Today's target is a four helix bundle protein from Bacteroidota, and the binder is a nanobody.

Target sequence: MAKLRDIKNEVNYLIYEVISDCNTFMSIHPDKKDKAVKLVEEAVKLRNNLIQKINHPTETSSKYFKDLRTDLINGADKIFEKLRKLIK

Starting nanobody, with residues numbered sequentially along the chain: QVKLEESGGGLVQAGGSLRLSCAASGSTDSILKTGWFRQAPGKEREFVADIGSTRGMTYYADSVKGRFTIYRDNYKNTVYLQMNSLKPEDTAVYYCNALNFEDFKDYWGQGTQVTVSS

Predicted structure:
Amino acid sequence: MAKLRDIKNEVNYLIYEVISDCNTFMSIHPDKKDKAVKLVEEAVKLRNNLIQKINHPTETSSKYFKDLRTDLINGADKIFEKLRKLIK
Amino acid sequence: QVKLEESGGGLVQAGGSLRLSCAASGSTDSILKTGWFRQAPGKEREFVADIGSTRGMTYYADSVKGRFTIYRDNYKNTVYLQMNSLKPEDTAVYYCNALNFEDFKDYWGQGTQVTVSS
């Protein structure tokens, strides 16, 4: 129970950092707003997918939740890289 | 509650350098990102740079890109803004800002004056 609350906080924390970075980018580069909004949408989809898996686990093992944390980091890093490419 | 304390401002000749410091205290575990804004007399406050707490992604306003560098010392809970090749146009009060995840509020320091003489 406490572990599920902790992993949800980790998901929300990293995803909100991604969204905040997208918002900063849009304020700096309003001409590229549409592209950054699509990245916000990707972040929300990633967040919702992970939360659903946390709420409806197919296993109860620590490996299942470790894999979810890996998915979070990898998914967020992909969005950060797309945002980084927009900055160039 | 998050408290931010800026230091490092001052008077410098054009072409010179300054390093601003922003020390965070209080409930710092929830800080999502820390950054810098500046406000020159008669102008609106403008974004300068920020750095993310988790992945360390940095963002810069076009006017400072290549001249300013933002970085963090996690050991000291301090974010720095290295300002090189300073111009008179950089003259402003510089404010540290932190976005807190738990309440989604921006926290602000008191500001530090940077004056660049020609």

Structures and effects alike were computed, and nothing here was measured in an experiment.

## First candidate: p.Ser53Thr

We began in CDR2, the nanobody's second binding loop. Ser53 sat at the edge of the interface, only just within reach of the target's Tyr13 and Glu17. The swap kept the hydroxyl and added a methyl group.

This candidate was expected to reduce affinity, so the starting design remained the running best. The new threonine could not be placed with any certainty in the model. Perhaps the extra bulk was unwelcome at this edge, but with so few contacts to compare, that is only a guess.

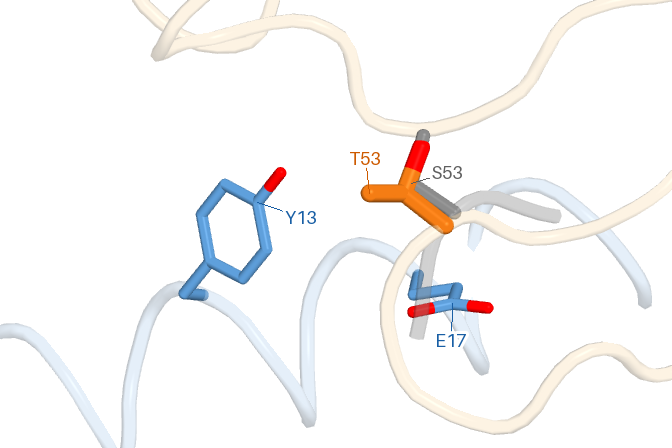
Close-up of p.Ser53Thr, with the old side chain in gray, the new one in orange and the target's Tyr13 and Glu17 in blue. Only one of the repeated predictions is pictured each time, with dashes for its possible hydrogen bonds; some don't hold up in repeat predictions, and the text doesn't count them.

## Second candidate: p.Tyr59Leu

Next came Tyr59, also in CDR2. In the starting design it hydrogen-bonded to the target's Asp21 and packed against Asp21, Leu83 and Ile87. The swap took away both the aromatic ring and the hydroxyl.

The change was expected to help, and p.Tyr59Leu was carried forward into the running best. Leu59 still packed against Asp21 and Ile87, while the hydrogen bond was gone. Nearby, the binder's Met57 lost its packing against Arg84. A likely reason for the gain is that a purely nonpolar side chain suits the greasy surface around Ile87, and that this outweighed one lost hydrogen bond.

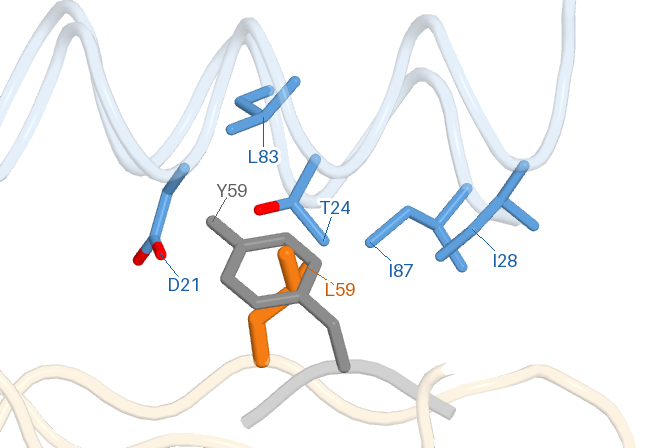
Close-up of p.Tyr59Leu with the target's Asp21, Thr24, Ile28, Leu83 and Ile87.

## Third candidate: p.Ser53Gly

Back to position 53, now with Leu59 in the background. Ser53 made only marginal contact with the target's Glu17, and this swap removed its side chain altogether.

Affinity was expected to stay about where it was, and the running best was kept. Gly53 formed a hydrogen bond to Glu17 through its backbone. Around it, contacts were traded: the binder's Arg55 gained a backbone hydrogen bond to Glu17 and packing on Phe80, and Thr54 moved its packing from Leu14 to Tyr13, while Lys33 lost its salt bridge with Asp21. The gains and losses may simply have offset each other. Evidently the serine side chain was contributing little.

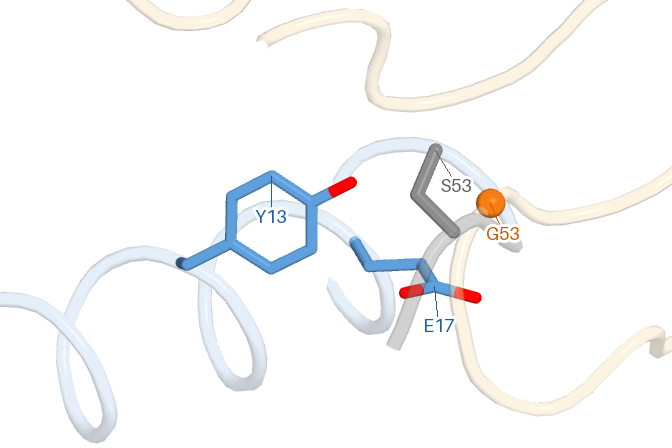
Close-up of p.Ser53Gly with the target's Tyr13 and Glu17.

## Fourth candidate: p.Thr58Lys

Thr58, again in CDR2, lay at the margin, close to the target's Phe80 and Arg84 without really engaging either. The swap put a long, positively charged side chain there.

This one was expected to enhance affinity by a large margin, and p.Thr58Lys joined p.Tyr59Leu in the running best. Yet Lys58 itself made only slight contact, now with Ile87. The changes were mostly next door: Ser53 gained a backbone hydrogen bond to Glu17, and Thr54 packed against Tyr13 and Glu17 instead of Leu14. Lys33 lost its salt bridge with Asp21. The contacts don't account for so large a gain, and with Arg84 nearby, positive charge is not an obvious fit.

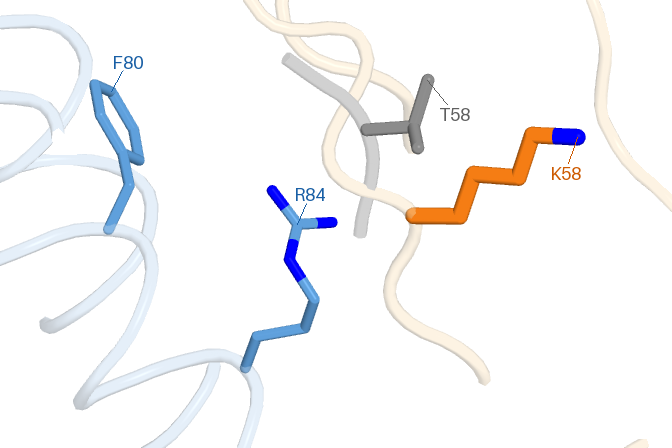
Close-up of p.Thr58Lys with the target's Phe80 and Arg84.

## Fifth candidate: p.Thr54Leu

Thr54 was one of the busier CDR2 residues. It packed against the target's Tyr13 and Glu17, and it hydrogen-bonded to Glu17 twice over, once through its backbone and once through its side chain. Leucine is larger and has no polar group to offer.

The swap was expected to hurt badly, and the running best stood. Leu54 packed against Tyr13 and Leu14 and kept the backbone hydrogen bond, but the side-chain bond to Glu17 was lost. Elsewhere, Leu59 gave up its packing on Phe25. The probable cost was leaving a charged glutamate facing a side chain that cannot hydrogen-bond.

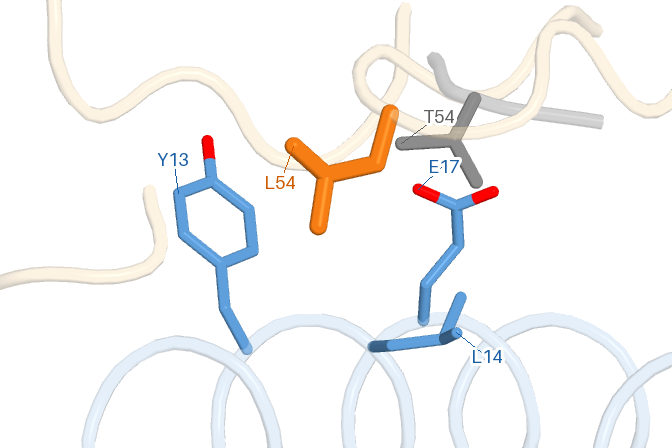
Close-up of p.Thr54Leu with the target's Tyr13, Leu14 and Glu17.

## Sixth candidate: p.Leu59Tyr

Here position 59 returned to its original tyrosine, but with Lys58 now alongside. In the running best, Leu59 packed against the target's Asp21, Thr24, Phe25 and Ile87.

The candidate was expected to reduce affinity greatly, so Leu59 stayed. Tyr59 recovered its hydrogen bond to Asp21 and packed against Asp21, Thr24, Leu83 and Ile87, but contact with Phe25 disappeared, and Met57 lost its packing on Asp21. This agreed with the earlier swap in the other direction: the nonpolar side chain seemed to suit this patch better than one carrying a hydroxyl, even when the hydroxyl found a partner.

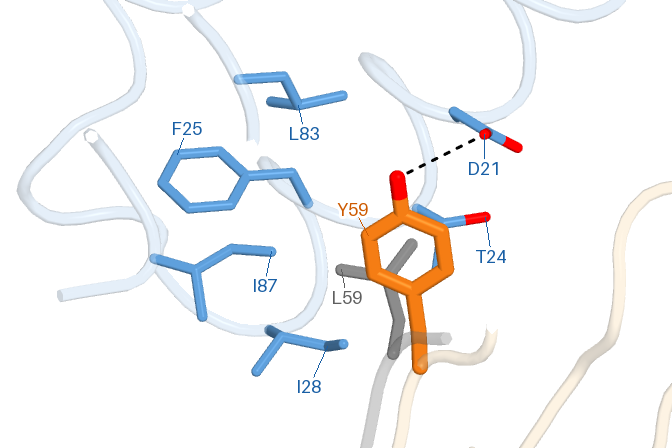
Close-up of p.Leu59Tyr with the target's Asp21, Thr24, Phe25, Ile28, Leu83 and Ile87.

## Seventh candidate: p.Thr54Asn

Position 54 came up again. Thr54 still packed against Tyr13 and Glu17 and held Glu17 with both backbone and side chain. Asparagine is a little larger, but it is polar and uncharged, like threonine.

Little change in affinity was expected, and the running best was retained. Asn54 kept both hydrogen bonds to Glu17 and packed against Leu14 and Glu17, giving up Tyr13. That fits the idea that a side chain able to hydrogen-bond with Glu17 is what matters here.

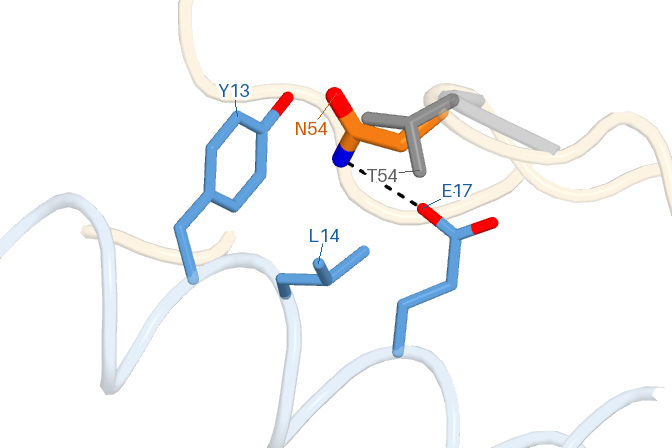
Close-up of p.Thr54Asn with the target's Tyr13, Leu14 and Glu17.

## Eighth candidate: p.Phe101Ile

Then to CDR3, the third binding loop. Phe101 packed against the target's Asn12, Tyr13 and Tyr16. The swap replaced its flat ring with a smaller, branched nonpolar side chain.

It was expected to hurt affinity severely, and Phe101 was kept. Ile101 still touched Tyr13 and Tyr16 but no longer reached Asn12. Other contacts went too: the backbone hydrogen bonds from Ile31 to Tyr13 and from Ser53 to Glu17, and Thr54's packing on Tyr13. Lys33 regained its salt bridge with Asp21, which evidently did not make up for the rest. The likeliest explanation is the loss of a large aromatic surface beside two tyrosines.

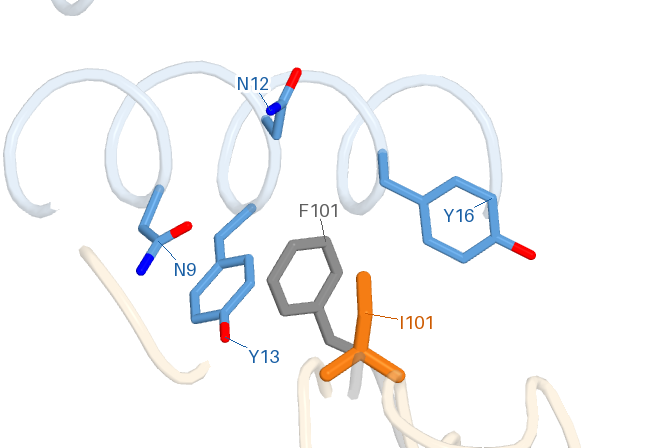
Close-up of p.Phe101Ile with the target's Asn9, Asn12, Tyr13 and Tyr16.

## Ninth candidate: p.Thr54Val

Valine is nearly the same size and shape as threonine, with a methyl group in place of the hydroxyl. That made this a neat test of Thr54, whose side chain hydrogen-bonded to Glu17.

A large loss of affinity was expected, and the running best did not change. Val54 packed against Tyr13 and Leu14 and kept its backbone bond to Glu17, but the side-chain bond was gone. Arg55 also lost its backbone bond to Glu17, and Met57 and Leu59 each lost a packing contact. Since size hardly changed, the missing hydroxyl is the natural suspect.

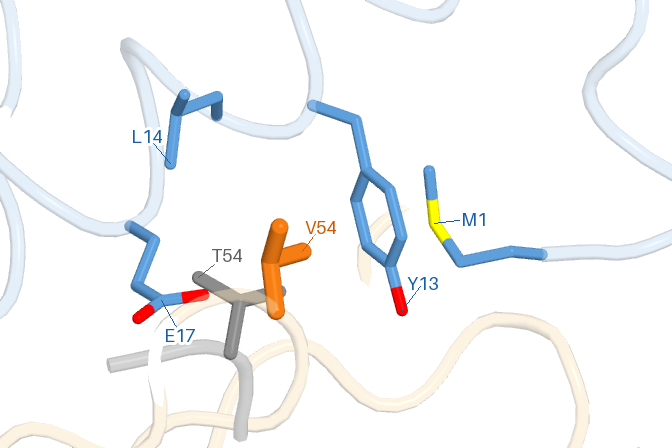
Close-up of p.Thr54Val with the target's Met1, Tyr13, Leu14 and Glu17.

## Tenth candidate: p.Leu32Phe

Leu32 belongs to CDR1, the first binding loop, and packed against the target's Tyr13, Tyr16 and Glu17. The swap offered a bulkier, aromatic side chain.

This was expected to hurt, and Leu32 remained. Oddly, Phe32 kept all three contacts and added Ser20, while Lys33 regained its salt bridge with Asp21. The contact list therefore doesn't explain the loss. The added bulk may have fitted less comfortably, but that is conjecture.

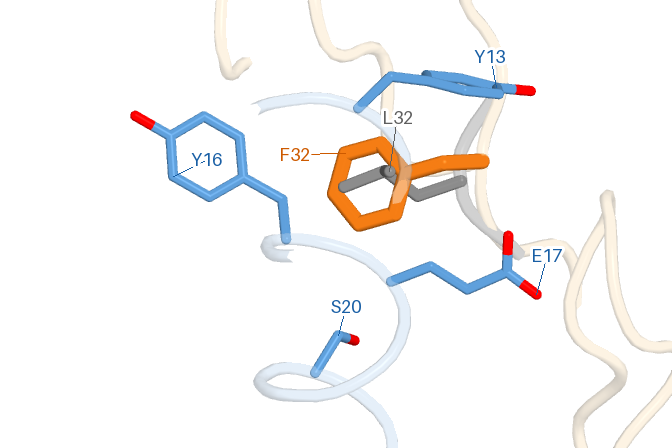
Close-up of p.Leu32Phe with the target's Tyr13, Tyr16, Glu17 and Ser20.

## Eleventh candidate: p.Gly52Arg

Gly52, in CDR2, came just close enough to graze the target's Glu17. The swap put a long, positively charged side chain where there had been none.

Affinity was expected to fall sharply, and the glycine was kept. The model could not settle on a position for Arg52, so no dependable contact with Glu17 appeared, despite the opposite charges. Presumably there was little room for so large a side chain.

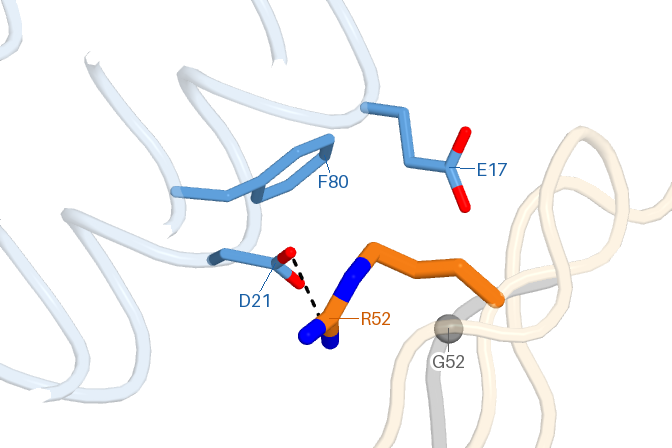
Close-up of p.Gly52Arg with the target's Glu17, Asp21 and Phe80.

## Twelfth candidate: p.Thr54Arg

Position 54 once more, this time testing charge. Thr54 held Glu17 by its backbone and side chain and packed against Tyr13 and Glu17. On paper, a positive arginine might pair with that negative glutamate.

The swap was expected to hurt greatly, and Thr54 stayed in the running best. Arg54 packed against Tyr13 and kept the backbone bond, but its side chain made neither a hydrogen bond nor a salt bridge with Glu17. Leu32, Ser53 and Arg55 each lost a contact with that same glutamate, while Lys33 regained its salt bridge with Asp21. Arginine's size probably worked against it here.

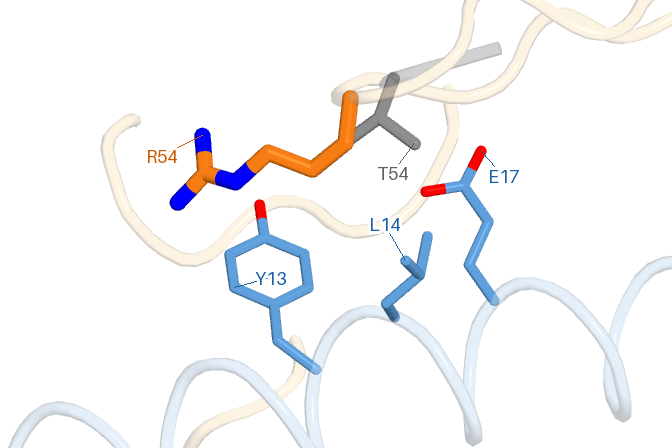
Close-up of p.Thr54Arg with the target's Tyr13, Leu14 and Glu17.

## Thirteenth candidate: p.Phe101Leu

Back in CDR3, Phe101 still packed against Asn12, Tyr13 and Tyr16. Leucine tested another nonpolar side chain without a ring.

Again a large drop in affinity was expected, and the phenylalanine was retained. Leu101 touched Tyr13 and Tyr16 but not Asn12, much as isoleucine had, and Leu32 lost its packing on Glu17. With two ringless side chains faring alike, greasiness alone seems not to be enough at this position.

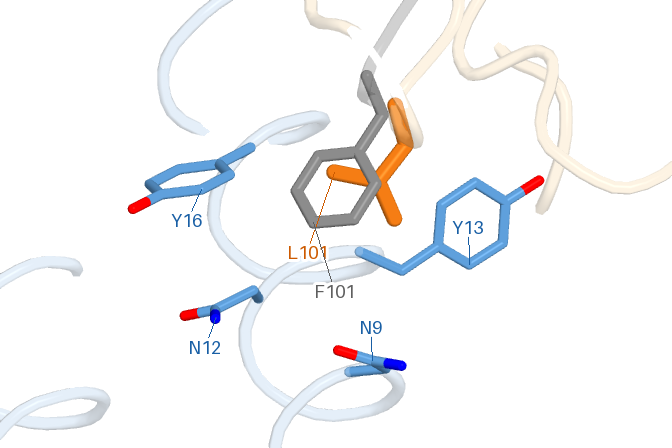
Close-up of p.Phe101Leu with the target's Asn9, Asn12, Tyr13 and Tyr16.

## Fourteenth candidate: p.Met57Ile

Met57, in CDR2, packed against a broad set of target residues: Asp21, Phe80, Leu83, Arg84 and Ile87. The swap exchanged a long, flexible side chain for a shorter, branched one, also nonpolar.

It was expected to enhance affinity, and p.Met57Ile was added to the running best. Ile57 kept every one of those contacts except Ile87, and the neighbouring Arg55 gained a backbone hydrogen bond to Arg84. A compact nonpolar side chain appears to serve this surface well, though the new bond next door may have contributed.

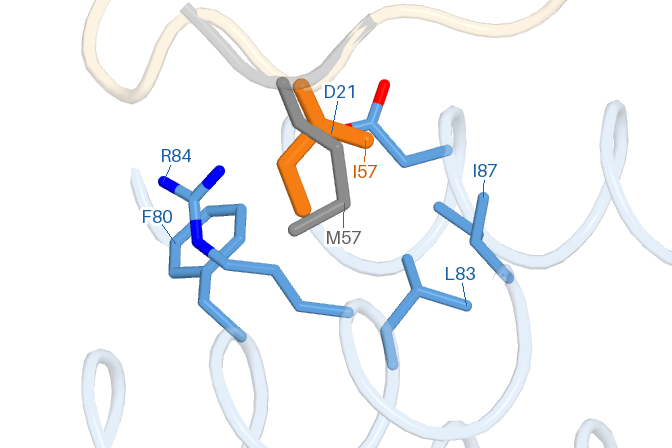
Close-up of p.Met57Ile with the target's Asp21, Phe80, Leu83, Arg84 and Ile87.

## Fifteenth candidate: p.Lys33Ser

Lys33, in CDR1, reached the target's Ser20 and Thr24. Its side chain hydrogen-bonded to both, as well as to the backbone of Ser20, and it packed against Ser20. Serine is much shorter and carries no charge.

This candidate was expected to hurt affinity badly, and Lys33 was kept. Ser33 held no steady contact with the target, and the whole predicted pose shifted. Ile57 lost its packing on Leu83, and Leu59 its packing on Asp21. Serine was probably too short to replace the lysine's hydrogen bonds.

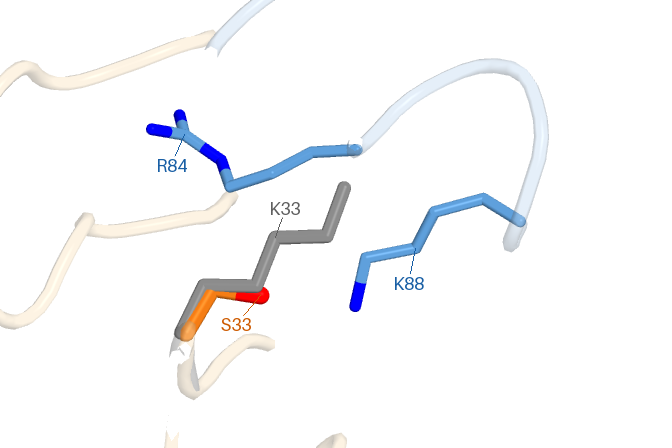
Close-up of p.Lys33Ser, the old binder laid onto the new pose, with the target's Arg84 and Lys88.

## Sixteenth candidate: p.Ile31Leu

Ile31, also in CDR1, touched the target through a backbone hydrogen bond to Tyr13. The swap exchanged one nonpolar side chain for another of the same size.

Affinity was expected to be essentially unaffected, and the running best was left alone. Leu31 made the same backbone bond, and the binder's Asp50 gained a hydrogen bond to Thr24. Because the bond to Tyr13 comes from the backbone, it is reasonable that the exact side chain mattered little.

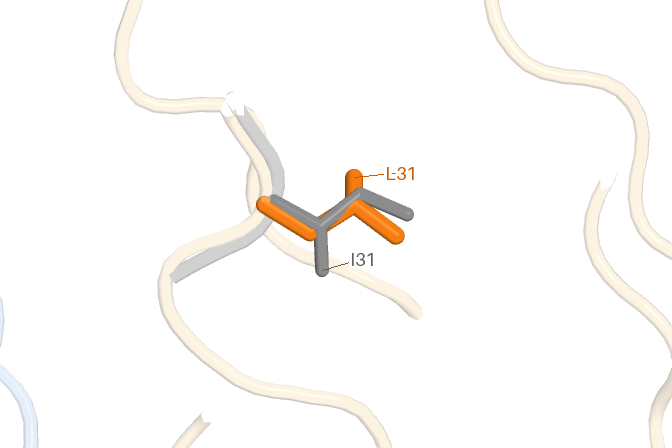
Close-up of p.Ile31Leu, where no target residue lies close enough to be drawn.

## The design we ended with

The overall best was the starting nanobody with p.Thr58Lys + p.Met57Ile + p.Tyr59Leu, and its affinity was predicted to be far better than the starting design's.

Final nanobody: QVKLEESGGGLVQAGGSLRLSCAASGSTDSILKTGWFRQAPGKEREFVADIGSTRGIKLYADSVKGRFTIYRDNYKNTVYLQMNSLKPEDTAVYYCNALNFEDFKDYWGQGTQVTVSS

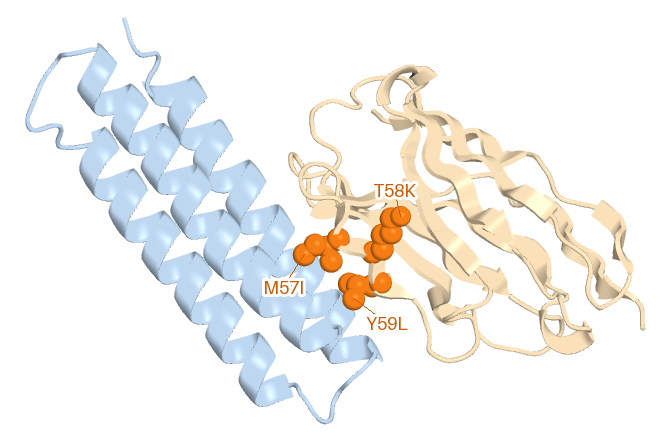
The whole final complex, with the target in pale blue, the binder in pale orange and the side chains that differ from the start as orange spheres.

## What this target wants from a binder

The predictions favor a nonpolar CDR2 edge against the helix surface formed by the target's Asp21, Phe25, Phe80, Leu83 and Ile87. Leucine at 59 was preferred to tyrosine in both directions, and isoleucine at 57 to methionine. Lysine at 58 was strongly favored, for reasons the contacts leave open.

At position 54, they favor a small polar side chain that can hydrogen-bond to the target's Glu17. Threonine and asparagine were about equal, while leucine, valine and arginine all lost that bond and were expected to do much worse. Positive charge near Glu17 was no substitute, at 54 or at 52, where glycine is best left alone.

In CDR3, position 101 calls for phenylalanine beside Tyr13 and Tyr16, as neither leucine nor isoleucine would do. In CDR1, keep Lys33 for its hydrogen bonds to Ser20 and Thr24. Its salt bridge with Asp21 looks less important, since it was absent from the final design and present in several weaker candidates. Leu32 was preferred to phenylalanine, while position 31 accepted either isoleucine or leucine. At 53, serine and glycine were about equal, and threonine was disfavored.

In short, the predictions favor matching greasy with greasy along the helices, giving Glu17 a small polar partner, and avoiding bulk where the loop runs close to the target.